# Substitutions in a minibinder against cobalamin binding protein

The starting design is a 77-residue minibinder that rests its first and third helices against a surface of helices, strands and loops on its target, cobalamin binding protein.

Target sequence: MYTYDMMEEMSECTVLSCPAQFSRLSAEAKLFQSLSDATRLAILKALVVRPLRVVDLCALTGRAQPNVSAHLACLRDSGLVIGKPKGRETYYAIAEPEMIAALKATERVVSKVGHRICGCPLLPLLEQ

Starting binder sequence: YSEEEREIALEVQWILNVDPEDIDWALEQIRKFLDSGNSAEGILYFYLTALLGYIEINGYETEEMKELIREIEERLQ

Structure prediction before any mutation:
């Protein structure tokens, strides 16, 4: 039996309007889905180090500018990256410092169980 | 952390890694954050990487930067 606060929260979210009841979980799922693209993750991790231009990100990822720019647009629309002009160029940077802490935490997990993750036959390999 | 703290952190990174106009102001903001007792891990990492980026770009570090880095690293333990 749940507490009064949990019961009251459920009564305010009817079955027909219950998308709000799941909105945090679905946002979290979309965040991880957005990070599952290898190129987009590489871009984000490069930006953890410092602000970079599109040409810098192309060199680091080995991807063409239209591909990198599309990933940056996705990251910008998600609020994870910002662009700031300097002269004729735009520098991109992490918009939410907490994203850095989250990425550092995932690196620690991977250092412990990465071999099991990579060897898991149920998880497809990241080819892109 | 607050929206203001986020915006200050972004400006500090910009000054240290992209367009150095007032490095002393940037270091002062890091000091103020540390002295305030705020322990937001994301901001600590952000300031750490901004300081390390400055040193990598310019090839030297001041004693103040060394102290700030050490204090941040202690808090991230």
């Amino acid at each position: 039996m749940y507490t009064y606060d949990m019961m009251e929260e459920m009564s305010e979210c009817t079955v027909l309007s219950c998308p709000a009841q799941f909105s945090r979980l679905s946002a979290e799922a979309k965040l991880f889905q957005s990070l599952s693209d290898a190129t987009r993750l590489a871009i984000l991790k490069a930006l953890v180090v410092r602000p970079l231009r599109v040409v810098d990100l192309c060199a680091l990822t080995g991807r063409a500018q239209p591909n990198v720019s599309a990933h940056l647009a996705c990251l910008r629309d998600s609020g994870l990256v910002i662009g700031k002009p300097k002269g004729r160029e735009t520098y991109y940077a992490i918009a939410e410092p907490e994203m850095i802490a989250a990425l550092k935490a995932t690196e620690r997990v991977v250092s412990k169980v990465g071999h099991r993750i990579c060897g898991c036959p149920l998880l497809p390999l990241l080819e892109q | 952390y607050s929206e203001e703290e986020r915006e200050i952190a972004l400006e500090v990174q910009w000054i240290l890694n992209v367009d150095p106009e007032d490095i002393d102001w940037a270091l002062e903001q890091i000091r103020k954050f540390l002295d305030s007792g705020n322990s937001a891990e994301g901001i600590l990492y952000f300031y750490l990487t901004a300081l390390l980026g400055y040193i990598e770009i310019n090839g030297y570090e001041t004693e103040e930067m060394k102290e700030l880095i050490r204090e941040i690293e202690e808090r991230l333990q």

Along binder helix 1, L10 meets target I82, E11 forms a salt bridge with target K84, and W14 lies against target K84, K86 and Y91. Binder Q13, N17 and V18 gather around target P51. Near the binder's amino terminus, Y1 and R6 engage the target segment from A95 to E98, while E41, I43, Y45 and F46 of binder helix 3 cover the target helix bearing P97, I100, A101 and K104.

All structures and binding effects described here are computed, not measured. Each mutant is made from, and compared with, the best design so far, called the reference; initially this is the starting design. Substitutions are always in the binder.

## L10I

The helix 1 substitution L10I is predicted to be neutral. Isoleucine keeps leucine's contact with target I82 and also reaches target A95. Elsewhere, binder W14 picks up target P85, and binder F46 picks up target I94. The two aliphatic isomers appear to serve equally well, and the added contacts bring no evident gain, so the reference stands.

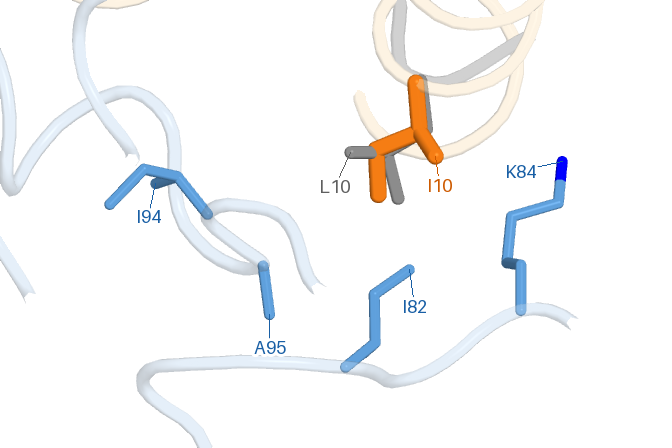
L10I beside target I82, K84, I94 and A95, with the old side chain in gray, the new one in orange and target residues in blue. Only one of the repeated predictions is pictured each time, with dashes for its possible hydrogen bonds; the text follows the consensus of the predictions, so the two can differ.

## Y1F + R6L

This mutant is predicted to bind more weakly. Binder Y1 hydrogen-bonds to target E96 and the backbone of target E98, while R6 forms a salt bridge with target E96 and a hydrogen bond to the backbone of target A95. Their replacements retain only nonpolar contact, F1 with target P97 and E98 and L6 with target P97. Loss of the polar network is a plausible cause, although the cost cannot be assigned to either substitution. Neither is kept.

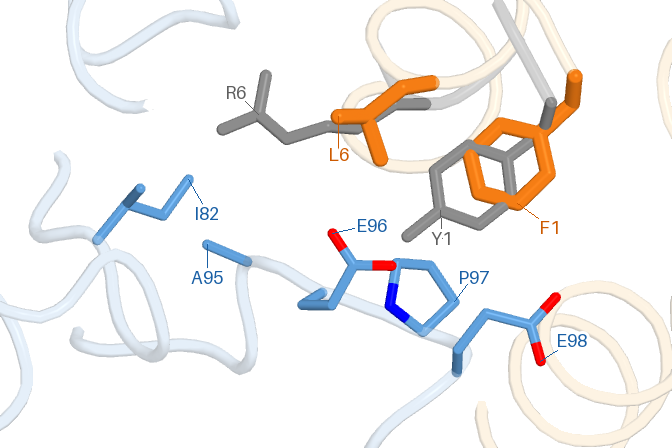
Y1F + R6L with target I82, A95, E96, P97 and E98.

## W14H

Predicted binding is reduced by W14H. The tryptophan on helix 1 spans K84, K86 and Y91 on the target's strands, whereas histidine reaches only K84. A broad indole ring suits the long methylene stretches of lysines and a neighboring tyrosine, and the smaller, more polar imidazole probably covers too little of them. A new contact between binder V18 and target K86 does not make up the difference, and W14 stays.

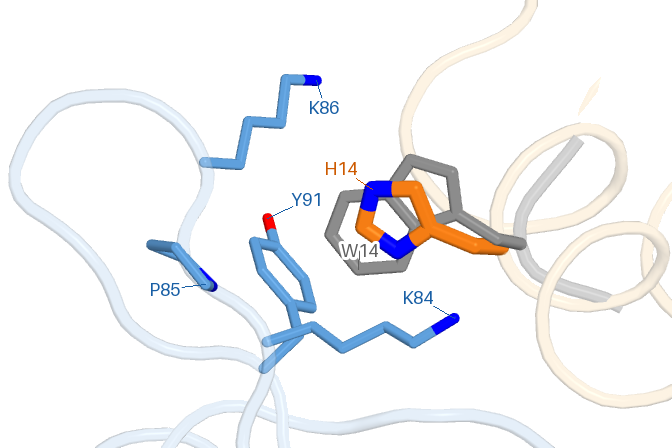
W14H against target K84, P85, K86 and Y91.

## E41R + Y45N

Together, these helix 3 substitutions are predicted to be tolerated, with no net change. R41 gives up the contact that glutamate makes with target A101, and N45 only grazes the target I100, A101 and K104 surface that tyrosine covers. Binder T49 meanwhile gains contact with target V49. That gain may compensate, or the original side chains may contribute little. The reference is retained.

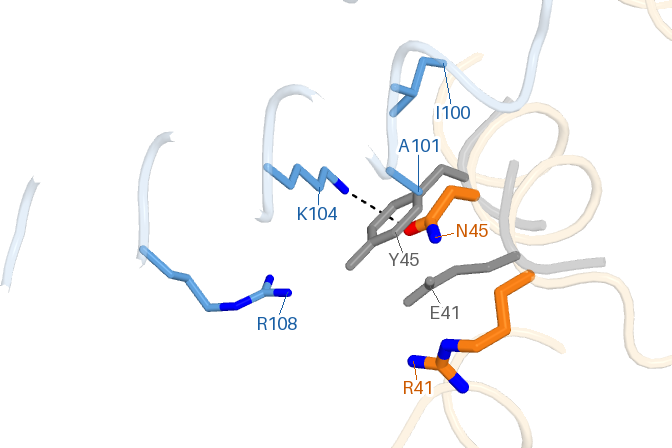
E41R + Y45N near target I100, A101, K104 and R108.

## Y1R + Q13G

Predicted binding is essentially unchanged by Y1R + Q13G. Neither new residue holds a lasting contact, so the tyrosine's interactions with target E96, P97 and E98 disappear, as does the glutamine's with target P51. Binder L10 gains target A95 and P97. The mutant is not adopted, but it suggests that even a well-connected residue such as Y1 can be dispensable.

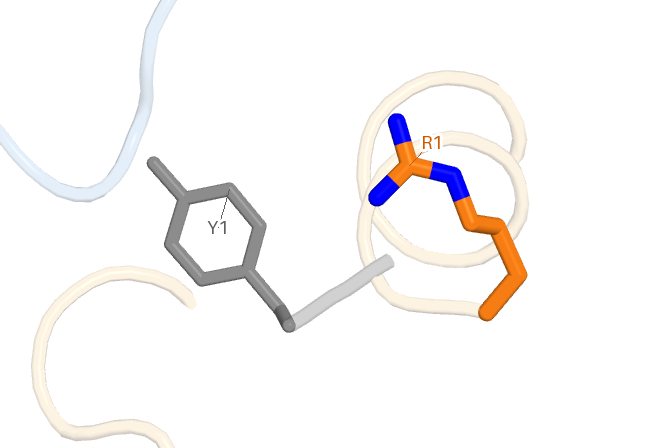
Y1R, with the old binder laid onto the new pose and no target residue close enough to be drawn.

## D19H + G42V

The pair D19H + G42V is predicted to be strongly deleterious. In the loop after binder helix 1, histidine loses most of aspartate's contact with target K86. On helix 3, G42 only skims target P97, E98 and A101, whereas valine presses against the first two. Binder Y1 also loses its hydrogen bond to target E96 and its contact with target P97, and binder E41 loses target A101.

A branched side chain may wedge apart surfaces that glycine allows to approach, though D19H could share the responsibility. Both substitutions are discarded.

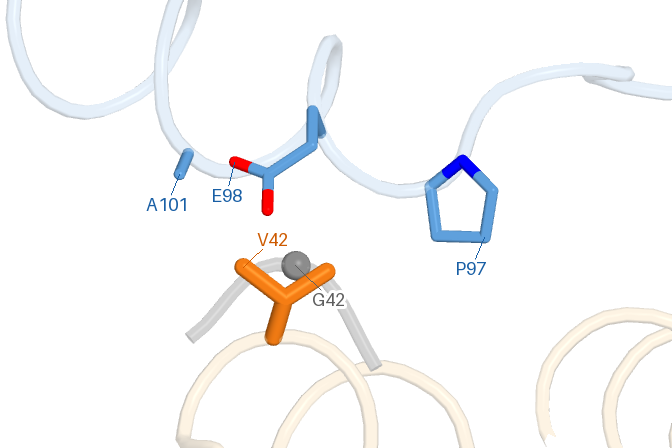
G42V facing target P97, E98 and A101.

## W14Q

With W14Q, the binder is predicted to bind much more weakly. Of the target K84, K86 and Y91 patch covered by tryptophan, glutamine merely brushes K84. The salt bridge from binder E11 to that lysine also disappears, although binder R6 adds contact with target E96. Taken with W14H, the result suggests that this site favors a large, flat ring: a smaller ring is costly, and a flexible amide more so. Tryptophan remains.

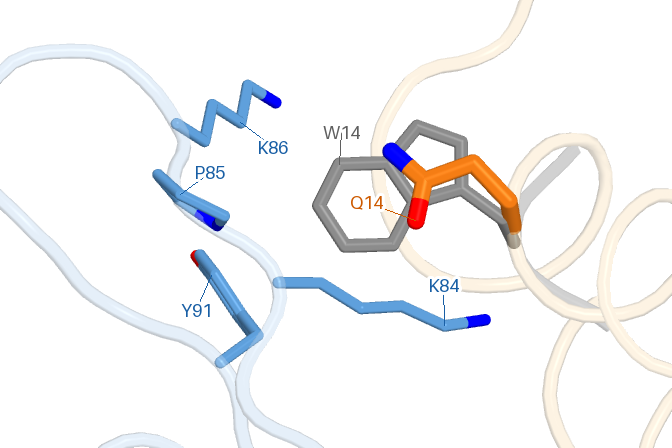
W14Q against target K84, P85, K86 and Y91.

## I43L + F46D

This helix 3 pair is predicted to be severely damaging. In the reference, binder I43 and F46 both touch target P97, and F46 also meets target I100. The mutant cannot be placed reliably on the target, so its contacts are unknown. Burying a carboxylate against nonpolar residues should be expensive, which makes F46D a reasonable suspect, but its effect is not separated from that of I43L. Neither is carried forward.

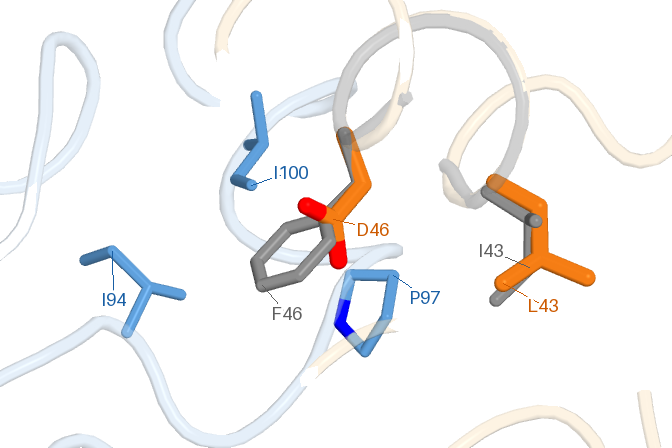
I43L + F46D with target I94, P97 and I100.

## Y1F + Q13D

Predicted binding is greatly reduced for Y1F + Q13D. Phenylalanine lacks the hydroxyl of binder Y1, which sits by target E96, and aspartate introduces a charge where binder Q13 meets target P51. No trustworthy bound arrangement emerges, so contacts cannot explain the result. Because Y1R + Q13G is tolerated, the particular replacements probably matter more than the loss of the original side chains. The reference stays as it is.

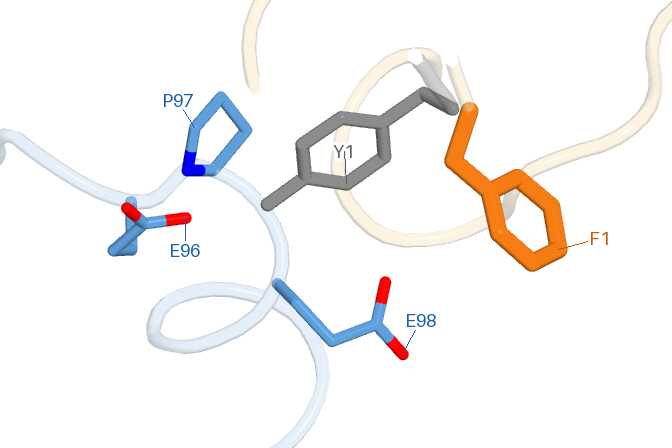
Y1F near target E96, P97 and E98, with the mutant laid onto the earlier design's pose.

## E56K

The charge reversal E56K is predicted to be neutral. The glutamate on binder helix 3 makes only marginal contact with target R50, and lysine makes no persistent contact at all. If attraction to that arginine were important, reversing the charge should carry a penalty, so the position appears peripheral. The reference keeps E56.

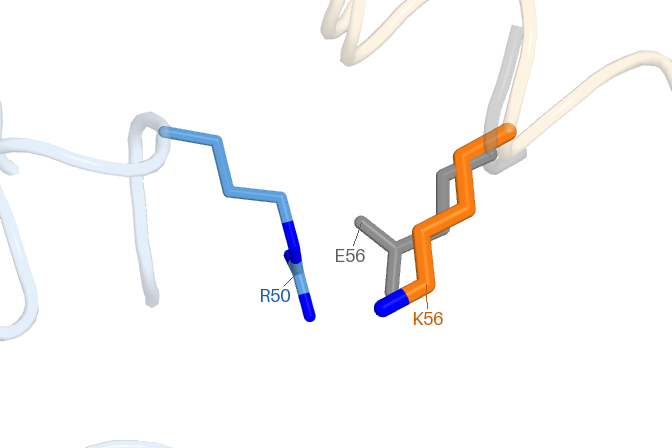
E56K near target R50.

## E56D + I57R

The combination E56D + I57R is predicted to be deleterious and is not kept. Both original residues lie just within reach of target R50, and neither replacement engages the target steadily. Such faint contacts explain little. Arginine might be repelled by target R50, or the pair might unsettle binder helix 3, since aspartate is a poorer helix former than glutamate.

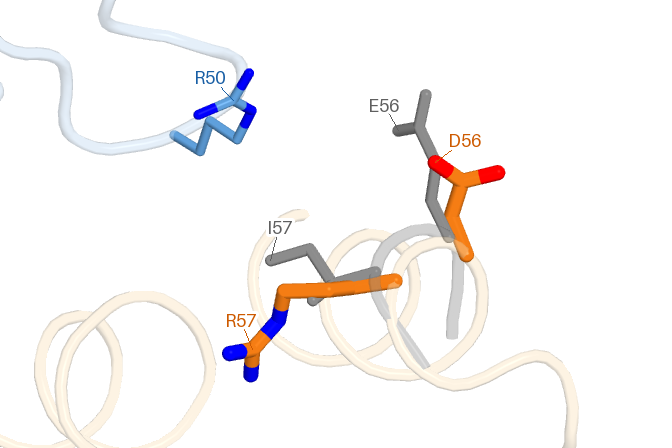
E56D + I57R near target R50.

## L10V + I57A

This mutant is predicted to bind more weakly than the reference, which is retained. Where binder L10 sits against target I82, the shorter valine only grazes target I82, I94 and A95. A57 loses isoleucine's faint contact with target R50, while binder F46 gains target I94. A need for reach at position 10 would fit the neutral L10I result. However, both mutants that replace I57 fare worse, so that position may contribute too.

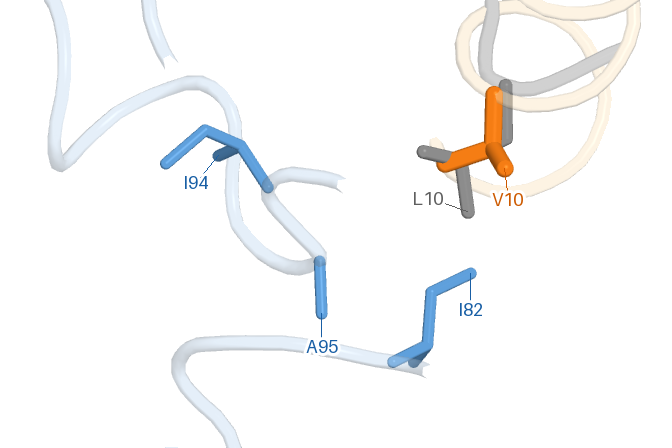
L10V beside target I82, I94 and A95.

## T49W

T49W is predicted to be tolerated, without advantage. Threonine on binder helix 3 scarcely reaches target V48 and V49, whereas tryptophan lies against both and extends to target I100 and K104. There is evidently room for a large ring, but the contacts do not explain why filling it brings no gain. The substitution is not adopted.

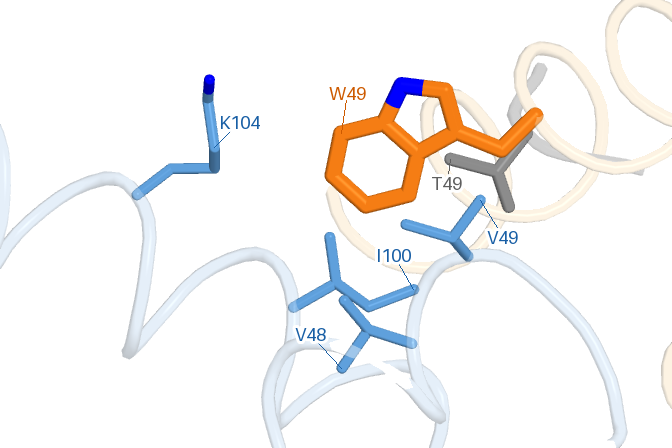
T49W among target V48, V49, I100 and K104.

## F46M

Predicted binding is improved by F46M, and this mutant becomes the reference. Methionine on helix 3 touches the same target residues as phenylalanine, P97 and I100, so the identity of the partners does not account for the gain. Its flexible, unbranched side chain may fit this nonpolar surface more comfortably than a rigid ring does.

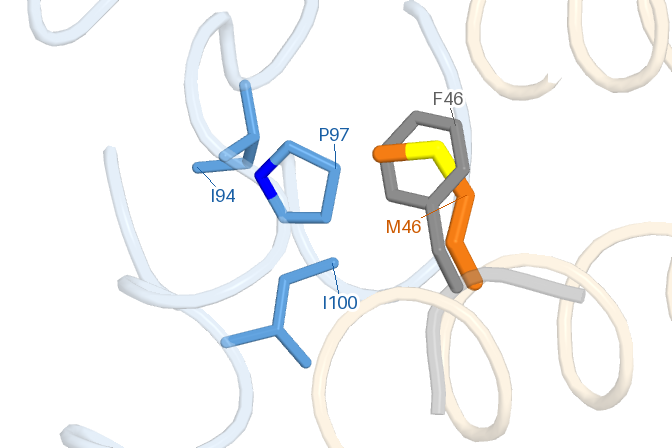
F46M with target I94, P97 and I100.

## M46R

Against the F46M reference, M46R is predicted to be neutral. Arginine keeps the contact with target I100, loses target P97, and hydrogen-bonds to the backbone of target I94. Binder Y45 gains a hydrogen bond to target R108. Arginine's methylene stem can plausibly stand in for methionine while its charged tip finds a polar partner, an option that a short aspartate would lack. Methionine is retained.

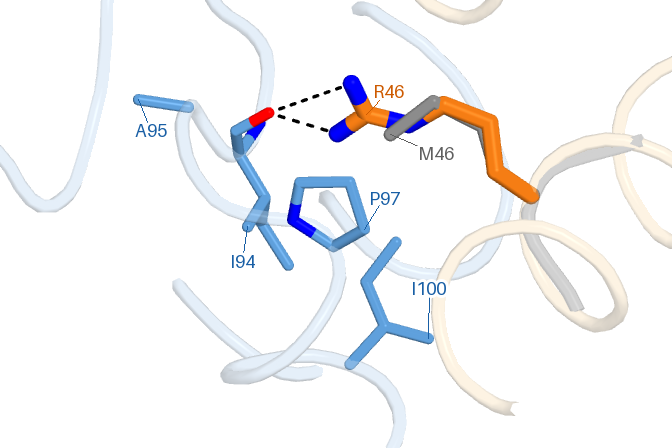
M46R with target I94, A95, P97 and I100.

## E11M + T49Y

The pair E11M + T49Y is predicted to be beneficial, and both substitutions join F46M in the reference. On helix 1, M11 gives up the salt bridge to target K84 and finds no stable replacement contact. On helix 3, Y49 settles against target V48 and V49, which threonine hardly reaches, and hydrogen-bonds to target K104.

A ring tipped with a hydroxyl suits a nonpolar patch bordered by lysine, which could distinguish tyrosine from the neutral tryptophan. Neither substitution is tested alone, however, so the gain belongs to the pair.

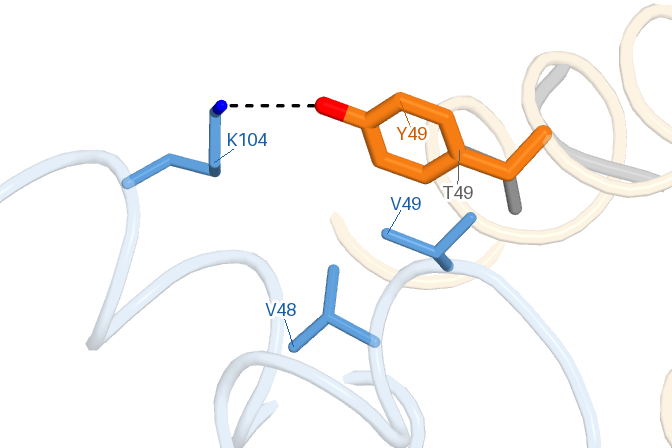
T49Y beside target V48, V49 and K104.

## M46R in the E11M + T49Y background

Predicted binding is again essentially unchanged by M46R. As before, arginine exchanges methionine's contact with target P97 for a hydrogen bond to the backbone of target I94, while staying against target I100. The trade appears about even in both backgrounds, and the reference keeps M46.

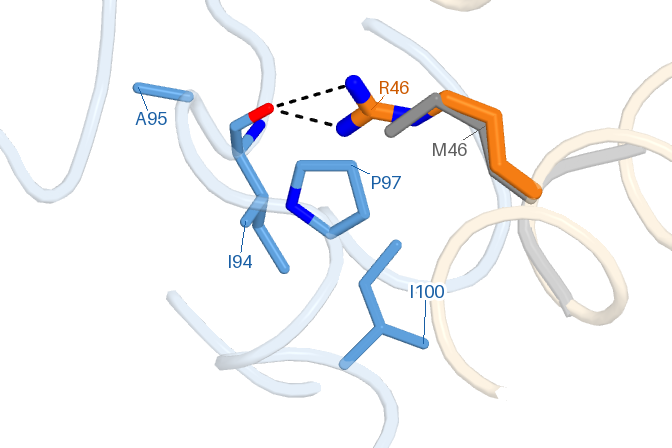
M46R alongside target I94, A95, P97 and I100.

## Q13N + M46R

Combining Q13N with M46R is predicted to be damaging, and the mutant is set aside. Binder N13 still meets target P51. R46 remains against target I100 but now hydrogen-bonds to the backbone of target V48 and V49. Binder L10 loses target I82, and binder D19 loses target K86. Since M46R alone is neutral, the cost probably arises from Q13N or from the combination, perhaps through a shift in how helix 1 sits.

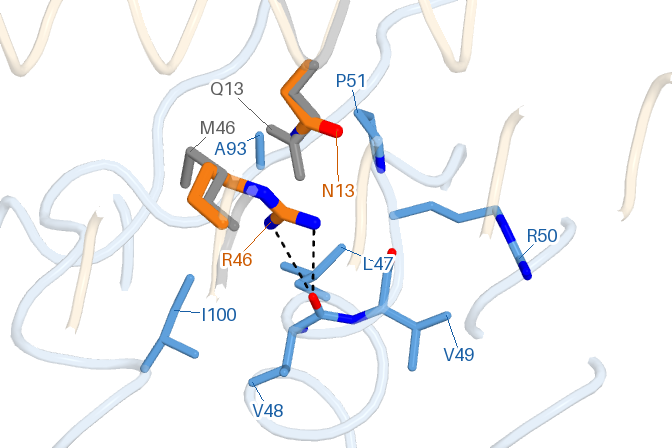
Q13N + M46R with target L47, V48, V49, R50, P51, A93 and I100.

## The final design: E11M + F46M + T49Y

The best design overall carries E11M + F46M + T49Y. It is predicted to bind more tightly than the starting design, and its interface is modelled with confidence.

Final binder sequence: YSEEEREIALMVQWILNVDPEDIDWALEQIRKFLDSGNSAEGILYMYLYALLGYIEINGYETEEMKELIREIEERLQ

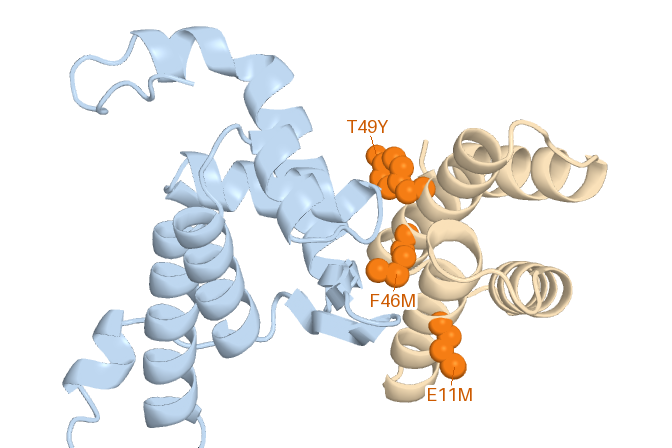
The whole final complex, with the target in pale blue, the binder in pale orange and the side chains of E11M + F46M + T49Y as orange spheres.

On binder helix 1, the predictions most clearly favor a large aromatic side chain at position 14, with tryptophan covering target K84, K86 and Y91. Leucine or isoleucine serves at position 10 against target I82. The favored design also keeps binder R6 hydrogen-bonded to the backbone of target A95, and binder Q13, N17 and V18 around target P51, although their individual contributions are untested.

On helix 3, the predictions favor a long, flexible side chain at position 46 against target I100, either methionine or, with Q13 retained, arginine. They also favor tyrosine at position 49, linking target V48 and V49 to K104, in company with methionine at position 11.

The clearest thing to avoid is a smaller, polar residue at binder position 14. Paired substitutions argue more tentatively against bulk at position 42, aspartate at 46, aspartate or asparagine at 13, shortening L10, replacing I57, and stripping the polar groups from positions 1 and 6 together.